# Side-chain replacements in a minibinder against a bacterial universal stress protein

A phenylalanine projecting from a helix was the most distinctive residue of the site on the target, a bacterial universal stress protein. The site also included the target's amino terminus and its last strand.

Target sequence: MFKHILLPTDGTALSQSAIAKGIEFAKSIGARVTGLHVAPEFEPIAYDGLMPVDPITDEQFAEEVRARGMTYLAAIERAAQEAGVPCETVFTTGHHPFEVIIRTAQERGCDLIVMASHGRRGIASLLLGGETMRVLTHTKIPVLVFR

Starting binder, 67 residues: MREVIYKNDNYEVTADDETIEVPLKAPGFEPIILKMPKKELLDEDGNIKEDFQRILDGLLSLVLKNR

In silico complex, binder last:
């Protein structure tokens, strides 16, 4: 039934824990996985003369964000390799991670999206995180939510 | 309106008009939720597909293994 699983990460321990469980699930059913990180797009800060932004600083921001995202994706690739699960990774930028997640699942032919139930806010709660809720309400692609 | 369309000793599958939800529970663990379109779950006779039941059993085993 599920053959290609999308594993989005925001770099938090909760998302990486959900990814580890997702890889184990993929192994149990013979599925392949795609790891996805959605980084913030750089927005030049144009505070009408209040705080100028150095162009070199903007480029450093983009490089740091990419490097950090690649670290998150390398962890997914390593975990999949250790489990013997076929894996590819995608780095993308976007303002609204849930839209990129849904679009990537569609473009890559994913038939399942695995997500964490909450970020830092939901430690003691059954509430879903904002991005997880948005994915659940904006796609018909199956979603598996780990807590 | 959600109704139970399948159950066993370990889990229940609930559905509304378009989607199903399976809150998979294990002792000492928070529930795992699978949400998907109802039509992908059912065969032509309206029964839950066999391979989906195996998937649910595998997910429950995964939850129990990670205790």
């Amino acid at each position: 039934m599920f053959k290609h699983i999308l594993l989005p990460t925001d770099g938090t321990a909760l998302s990486q824990s959900a990814i580890a469980k997702g890889i184990e699930f993929a192994k149990s059913i013979g599925a392949r996985v795609t790891g996805l990180h959605v980084a913030p797009e750089f927005e030049p800060i144009a505070y009408d003369g209040l705080m100028p932004v150095d162009p070199i600083t903007d480029e450093q921001f983009a490089e740091e964000v990419r490097a950090r995202g690649m670290t998150y994706l390398a962890a997914i690739e390593r975990a999949a390799q250790e489990a013997g699960v076929p894996c590819e990774t995608v780095f993308t930028t976007g303002h609204h991670p849930f839209e990129v997640i849904i679009r990537t699942a569609q473009e890559r032919g994913c038939d399942l999206i695995v997500m964490a139930s909450h970020g830092r806010r939901g430690i003691a709660s059954l509430l879903l995180g904002g991005e997880t809720m948005r994915v659940l309400t904006h796609t018909k692609i199956p979603v598996l939510v780990f807590r | 309106m959600r109704e139970v369309i399948y159950k066993n000793d370990n889990y229940e599958v609930t559905a509304d008009d378009e989607t199903i939800e399976v809150p998979l529970k294990a002792p000492g663990f928070e529930p795992i939720i699978l949400k998907m379109p109802k039509k992908e779950l059912l065969d032509e006779d309206g029964n839950i597909k066999e391979d989906f039941q195996r998937i649910l059993d595998g997910l429950l085993s995964l939850v129990l293994k990670n205790r």

Initially, the binder's helix lay against that phenylalanine, target Phe25, while its fourth strand formed backbone hydrogen bonds with target Val143 and Val145. All structures and binding effects described here were computed, not measured. Each variant was made from the running best binder and compared with it.

(1) Gly58Ile, in the binder's helix, was predicted to boost binding and became the running best. Glycine had made no lasting contact, whereas isoleucine rested against target Phe25 and Ile29. The added hydrophobic burial probably outweighed the contacts lost elsewhere with target Pro142 and Phe146.

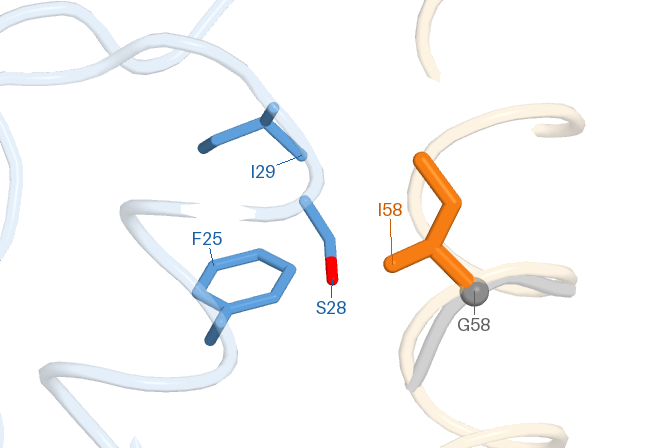
Gly58Ile beside target Phe25, Ser28 and Ile29, with the old side chain gray, the new one orange and target residues blue. The close-ups each come from a single predicted structure, whose polar contacts are dashed; the discussion ignores those that don't recur across predictions.

(2) Ile58Asn with Leu62Asn scored far below the running best. These helix residues had together covered target Glu24, Phe25 and Ile29, and the variant could not be placed reliably. Polar amides presumably suited this largely nonpolar patch poorly.

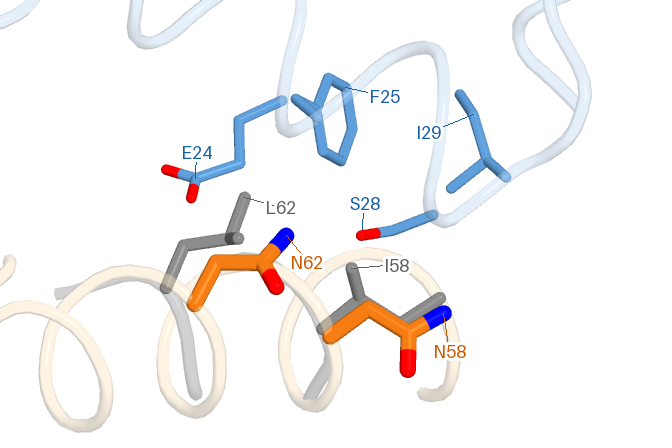
Ile58Asn and Leu62Asn, superimposed on the earlier pose, near target Glu24, Phe25 and Ile29.

(3) Phe52Met with Leu62Lys, both in the helix, left predicted binding about level and was not kept. Position 52 shifted from target Met1 to Phe2, while lysine gave up leucine's packing against target Glu24 and Phe25 and only grazed Glu24 and Ser28. Leucine thus appeared dispensable, unless the methionine compensated.

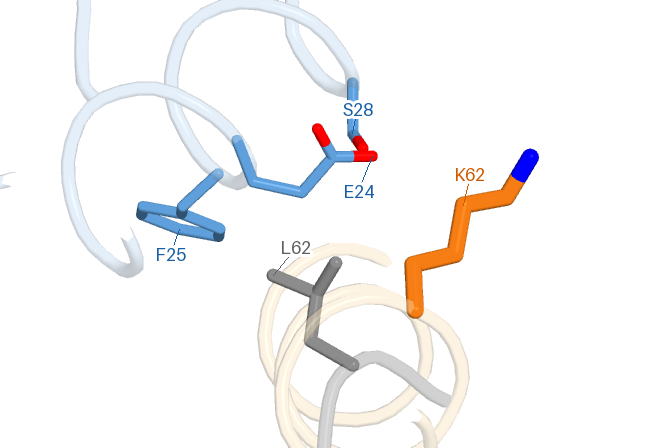
Leu62Lys with target Glu24, Phe25 and Ser28.

(4) Ile33Pro with Leu59Arg was expected to reduce affinity sharply, and no credible complex emerged. Proline lacks the amide hydrogen used in strand pairing, here with target Val145, and arginine brought charge to where the helix leucine had met target Phe25 and Leu144. Either could have been responsible.

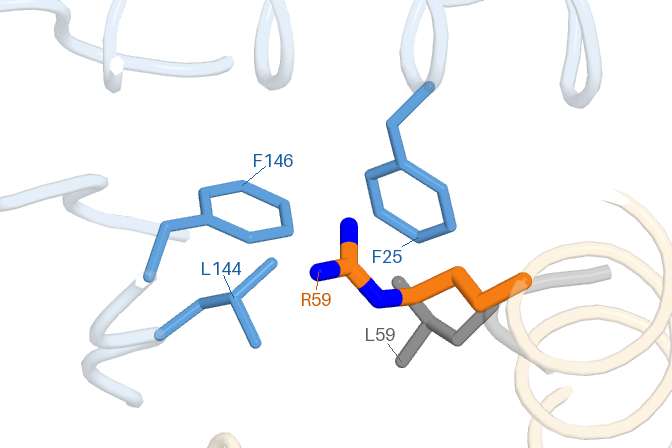
Leu59Arg, overlaid on the earlier pose, with target Phe25, Leu144 and Phe146.

(5) Ile33His with Pro37Ser, both in the fourth strand, was inferior by the score. Histidine preserved the backbone bond to target Val145 but lost the packing against target Leu126, and serine lost proline's contact with target Lys140. Side-chain packing therefore seemed to matter alongside strand pairing.

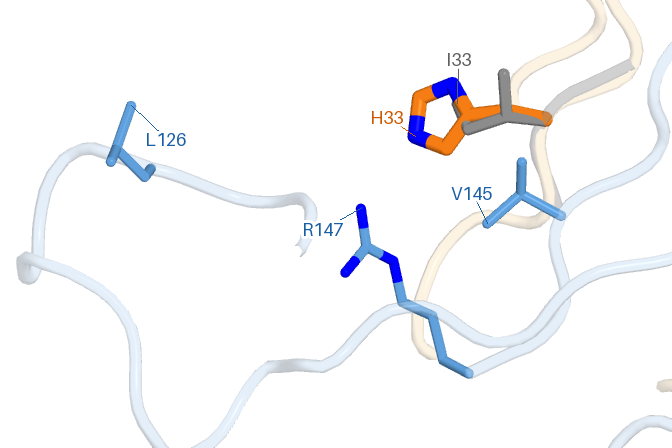
Ile33His with target Leu126, Val145 and Arg147.

(6) Ile32Thr with Leu62Ile was expected to enhance affinity, and both were carried forward. On the strand, threonine kept isoleucine's contact with target Phe146. On the helix, Ile62 added target Lys21 to the existing Glu24 and Phe25 contacts, and binder Pro37 regained target Pro142. This broader packing may explain the gain, although neither replacement was tested alone.

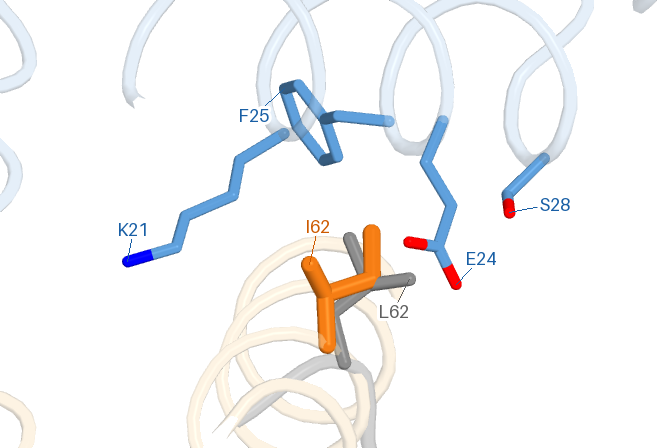
Leu62Ile beside target Lys21, Glu24 and Phe25.

(7) Phe52Tyr with Ile58Leu was predicted to impair binding. Tyrosine exchanged packing against target Met1 for a hydrogen bond to its backbone and contact with target Phe2. Leucine left target Phe25 and merely brushed Ser28 and Ile29, while binder Pro37 lost target Pro142. Shape, as well as hydrophobicity, may have mattered at position 58.

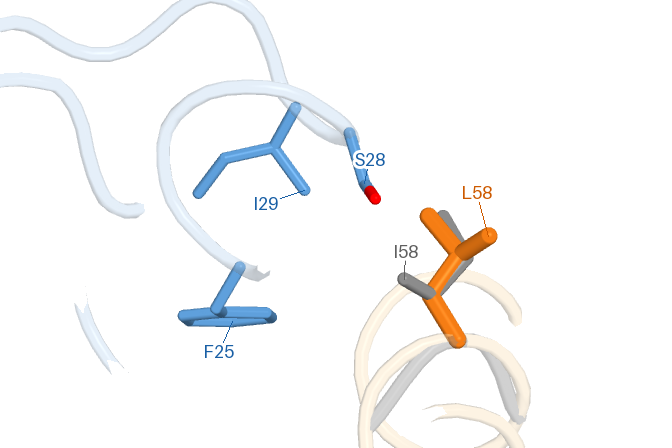
Ile58Leu with target Phe25, Ser28 and Ile29.

(8) Leu34Val with Ile55Val was greatly inferior by the score and gave no dependable binding geometry. The strand leucine had contacted target Leu144, and the helix isoleucine target Met1, Phe2 and Phe25. Shortening both, even by one carbon each, plausibly left the hydrophobic centre underfilled.

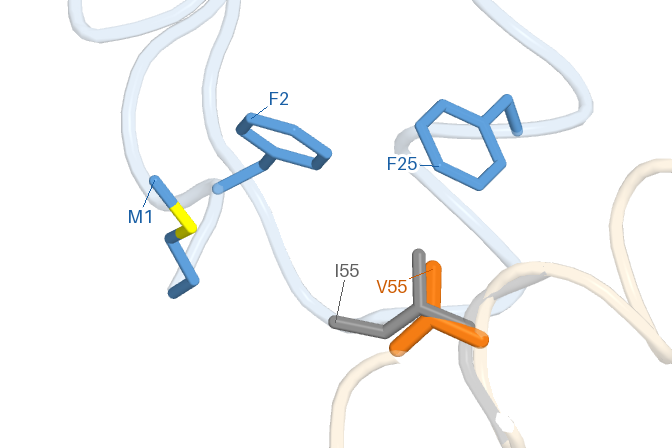
Ile55Val, placed on the earlier pose, with target Met1, Phe2 and Phe25.

(9) Glu30Met with Val63Ala was predicted to diminish binding. Methionine, in a loop, still lay against target Arg147 but could not form glutamate's salt bridge, and alanine, in the helix, lost valine's faint contact with target Phe146. Which loss mattered, if either, was unresolved.

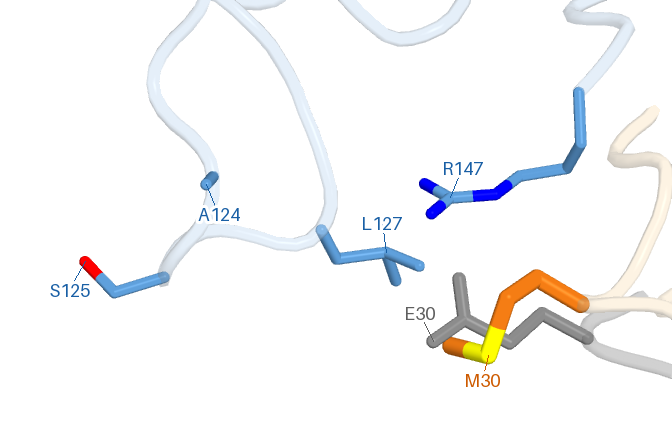
Glu30Met near target Ala124, Ser125, Leu127 and Arg147.

(10) Ile58Ala with Leu59Gln scored far below the running best. Both original side chains had covered target Phe25, with the leucine also reaching target Leu144, and the variant's placement was uncertain. Truncating one and making the other polar probably stripped the helix of its hydrophobic footing.

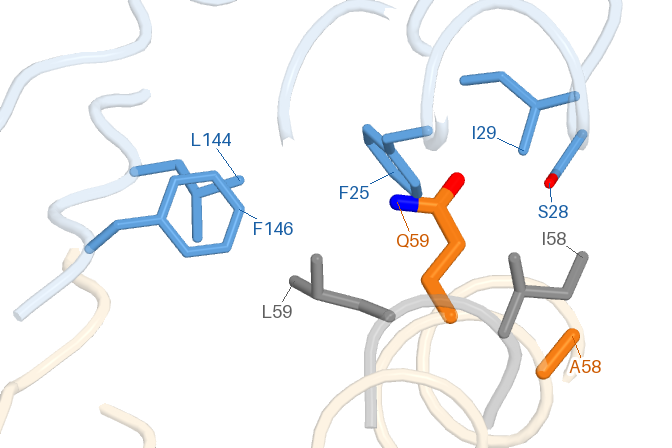
Ile58Ala and Leu59Gln, superimposed on the earlier pose, near target Phe25, Ile29 and Leu144.

(11) Leu41Ala with Asn66His was predicted to boost binding greatly and became the running best. Loop position 41 had no stable target contact before or after. Near the helix end, histidine lay against target Lys21 and hydrogen-bonded to Glu24, just as asparagine had. The contacts did not explain the gain.

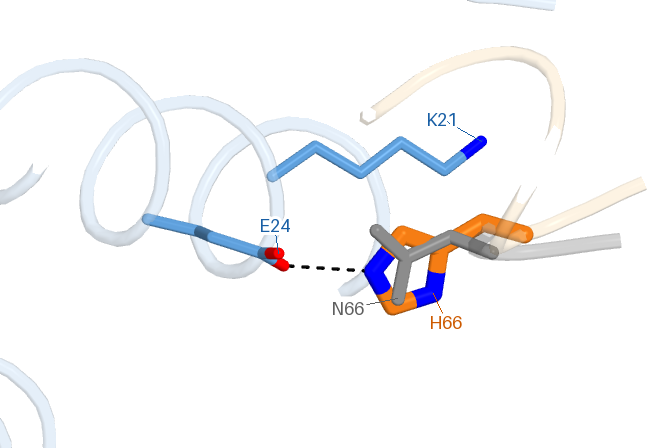
Asn66His with target Lys21 and Glu24.

(12) Ile58Met with His66Gln was expected to reduce affinity. Methionine kept target Ile29 but traded Phe25 for Ser28. Glutamine hydrogen-bonded to target Lys21 instead of Glu24, and binder Ile62 lost its contact with that lysine. Departure from target Phe25 was a plausible cause, as in variant 7, but so was the rearranged bonding.

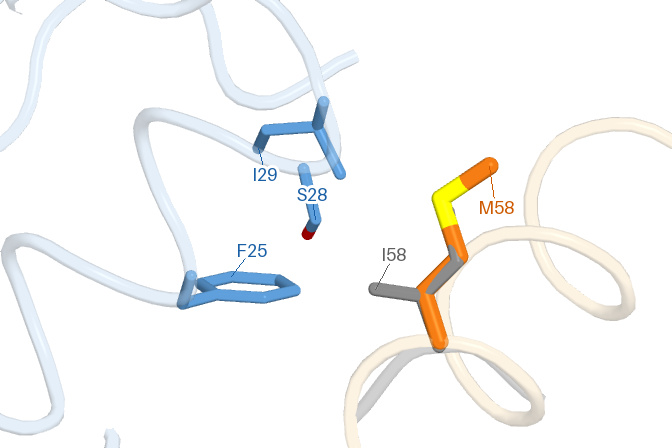
Ile58Met beside target Phe25, Ser28 and Ile29.

(13) Thr14Ser with Phe52Leu scored above the running best and succeeded it. Position 14, in the second strand, made no persistent target contact in either form, and leucine met target Met1 as phenylalanine had. An aliphatic side chain may have fitted that methionine better, but the contacts showed no clear cause.

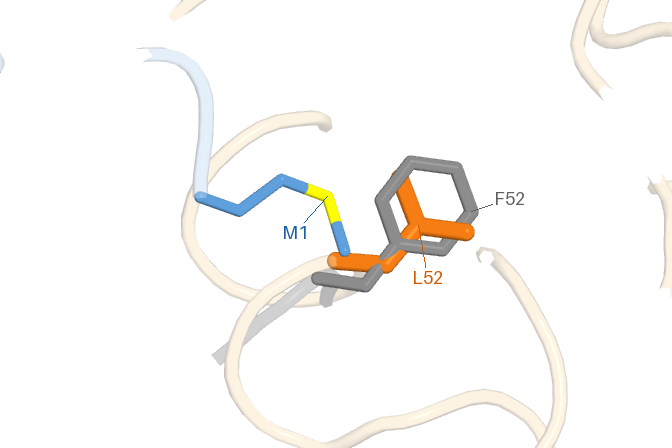
Phe52Leu with target Met1.

(14) Glu18Leu with Glu30Lys, both in loops, scored about level with the running best and was not retained. Leucine lost a marginal contact with target Lys140, and lysine lay against target Arg147 as glutamate had. Negative charge seemed unnecessary opposite these basic residues, which cast doubt on the salt bridge as the explanation for variant 9.

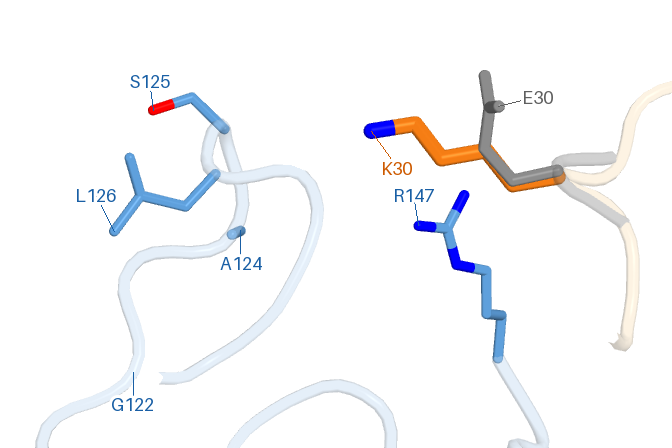
Glu30Lys near target Ala124, Ser125, Leu126 and Arg147.

(15) His66Tyr left expected affinity essentially unchanged, and histidine stayed. Tyrosine preserved the contact with target Lys21 and the hydrogen bond to Glu24, while adding packing against that glutamate. Either polar ring apparently served at this helix position.

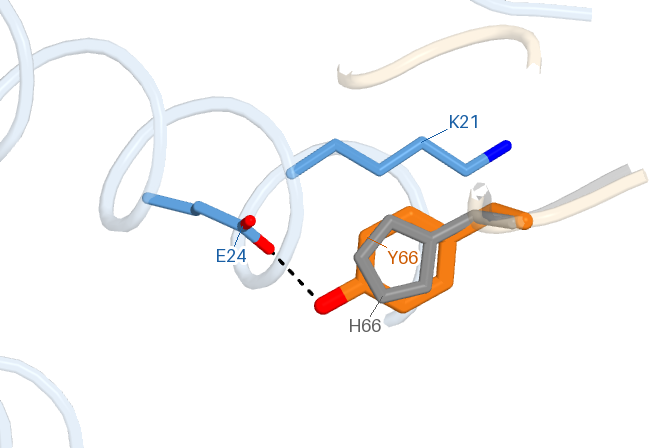
His66Tyr beside target Lys21 and Glu24.

(16) Glu18Lys made little difference to predicted binding and was set aside. Glutamate had only skimmed target Lys140, and lysine found no lasting partner. Tolerance of a charge reversal suggested that this loop position contributed little.

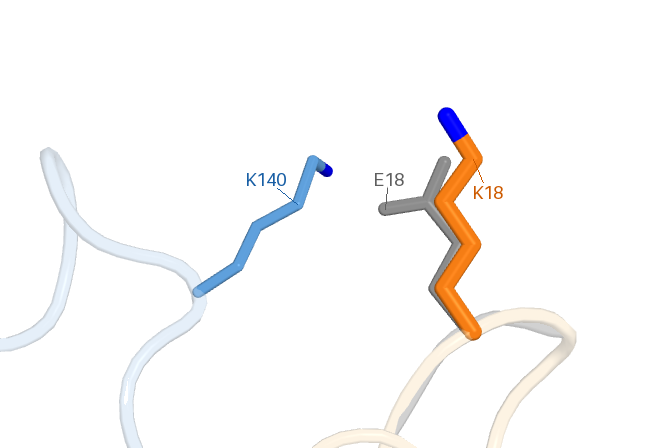
Glu18Lys with target Lys140.

(17) Asp51Glu, in the helix, was comparable by the score and was not adopted. Aspartate had scarcely reached target Met1, whereas the longer glutamate lay against it and hydrogen-bonded to its backbone. Binder Ile55 also gained target Met1 but lost Ile29. These changes may have cancelled, or bonding to a chain terminus may have been worth little.

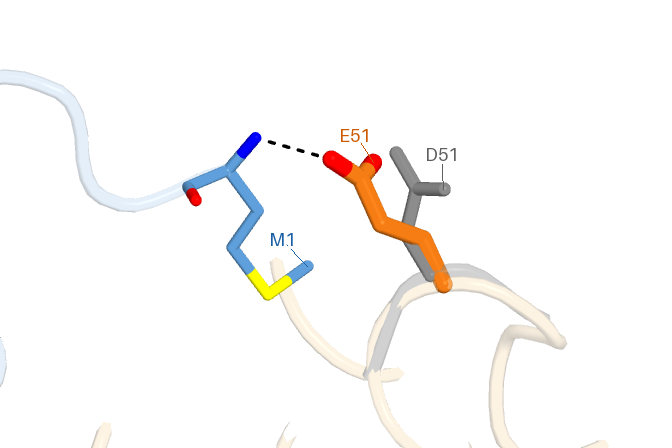
Asp51Glu beside target Met1.

The best design overall was variant 13, which carried Thr14Ser, Ile32Thr, Leu41Ala, Phe52Leu, Gly58Ile, Leu62Ile and Asn66His. It scored far above the starting binder, and its interface was predicted with confidence.

Final sequence: MREVIYKNDNYEVSADDETIEVPLKAPGFEPTILKMPKKEALDEDGNIKEDLQRILDILLSIVLKHR

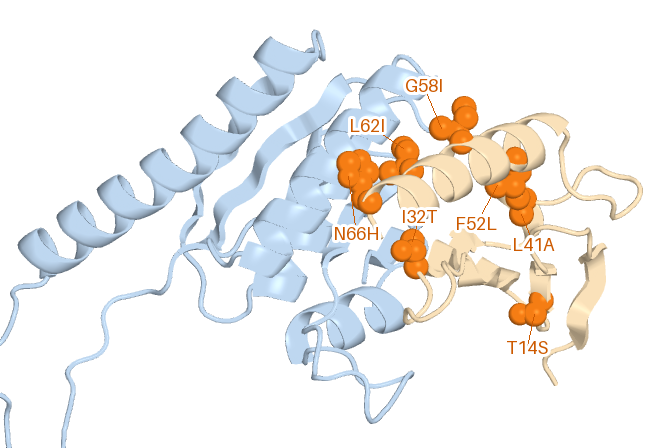
The final complex, with the target pale blue, the binder pale orange and side chains that differ from the start as orange spheres.

For this target, the predictions favored a binder strand paired with the target's last strand, beside a helix covering target Phe25. On the strand, binder Ile33 and Lys35 supplied the backbone bonds to target Val145 and Val143, while nonpolar Leu34, Met36 and Pro37 together covered target Phe2, Pro142 and Leu144. On the helix, the preference was for bulky aliphatic side chains: Ile55, Ile58, Leu59 and Ile62 around target Phe25, and Leu52 against target Met1. Of these, only Ile58 had its benefit shown in isolation. At the polar rim, binder Lys65 formed a salt bridge with target Glu24, and histidine or tyrosine at position 66 provided a hydrogen bond, whereas charge at loop positions 18 and 30 appeared to matter little.

The predictions disfavored variants with polar or charged residues at binder positions 58 and 59, shortened side chains at 34 and 55, proline at 33, weakened packing at 33 and 37, or a residue at 58 that missed target Phe25. These warnings came largely from paired replacements, so the share of each remained an inference.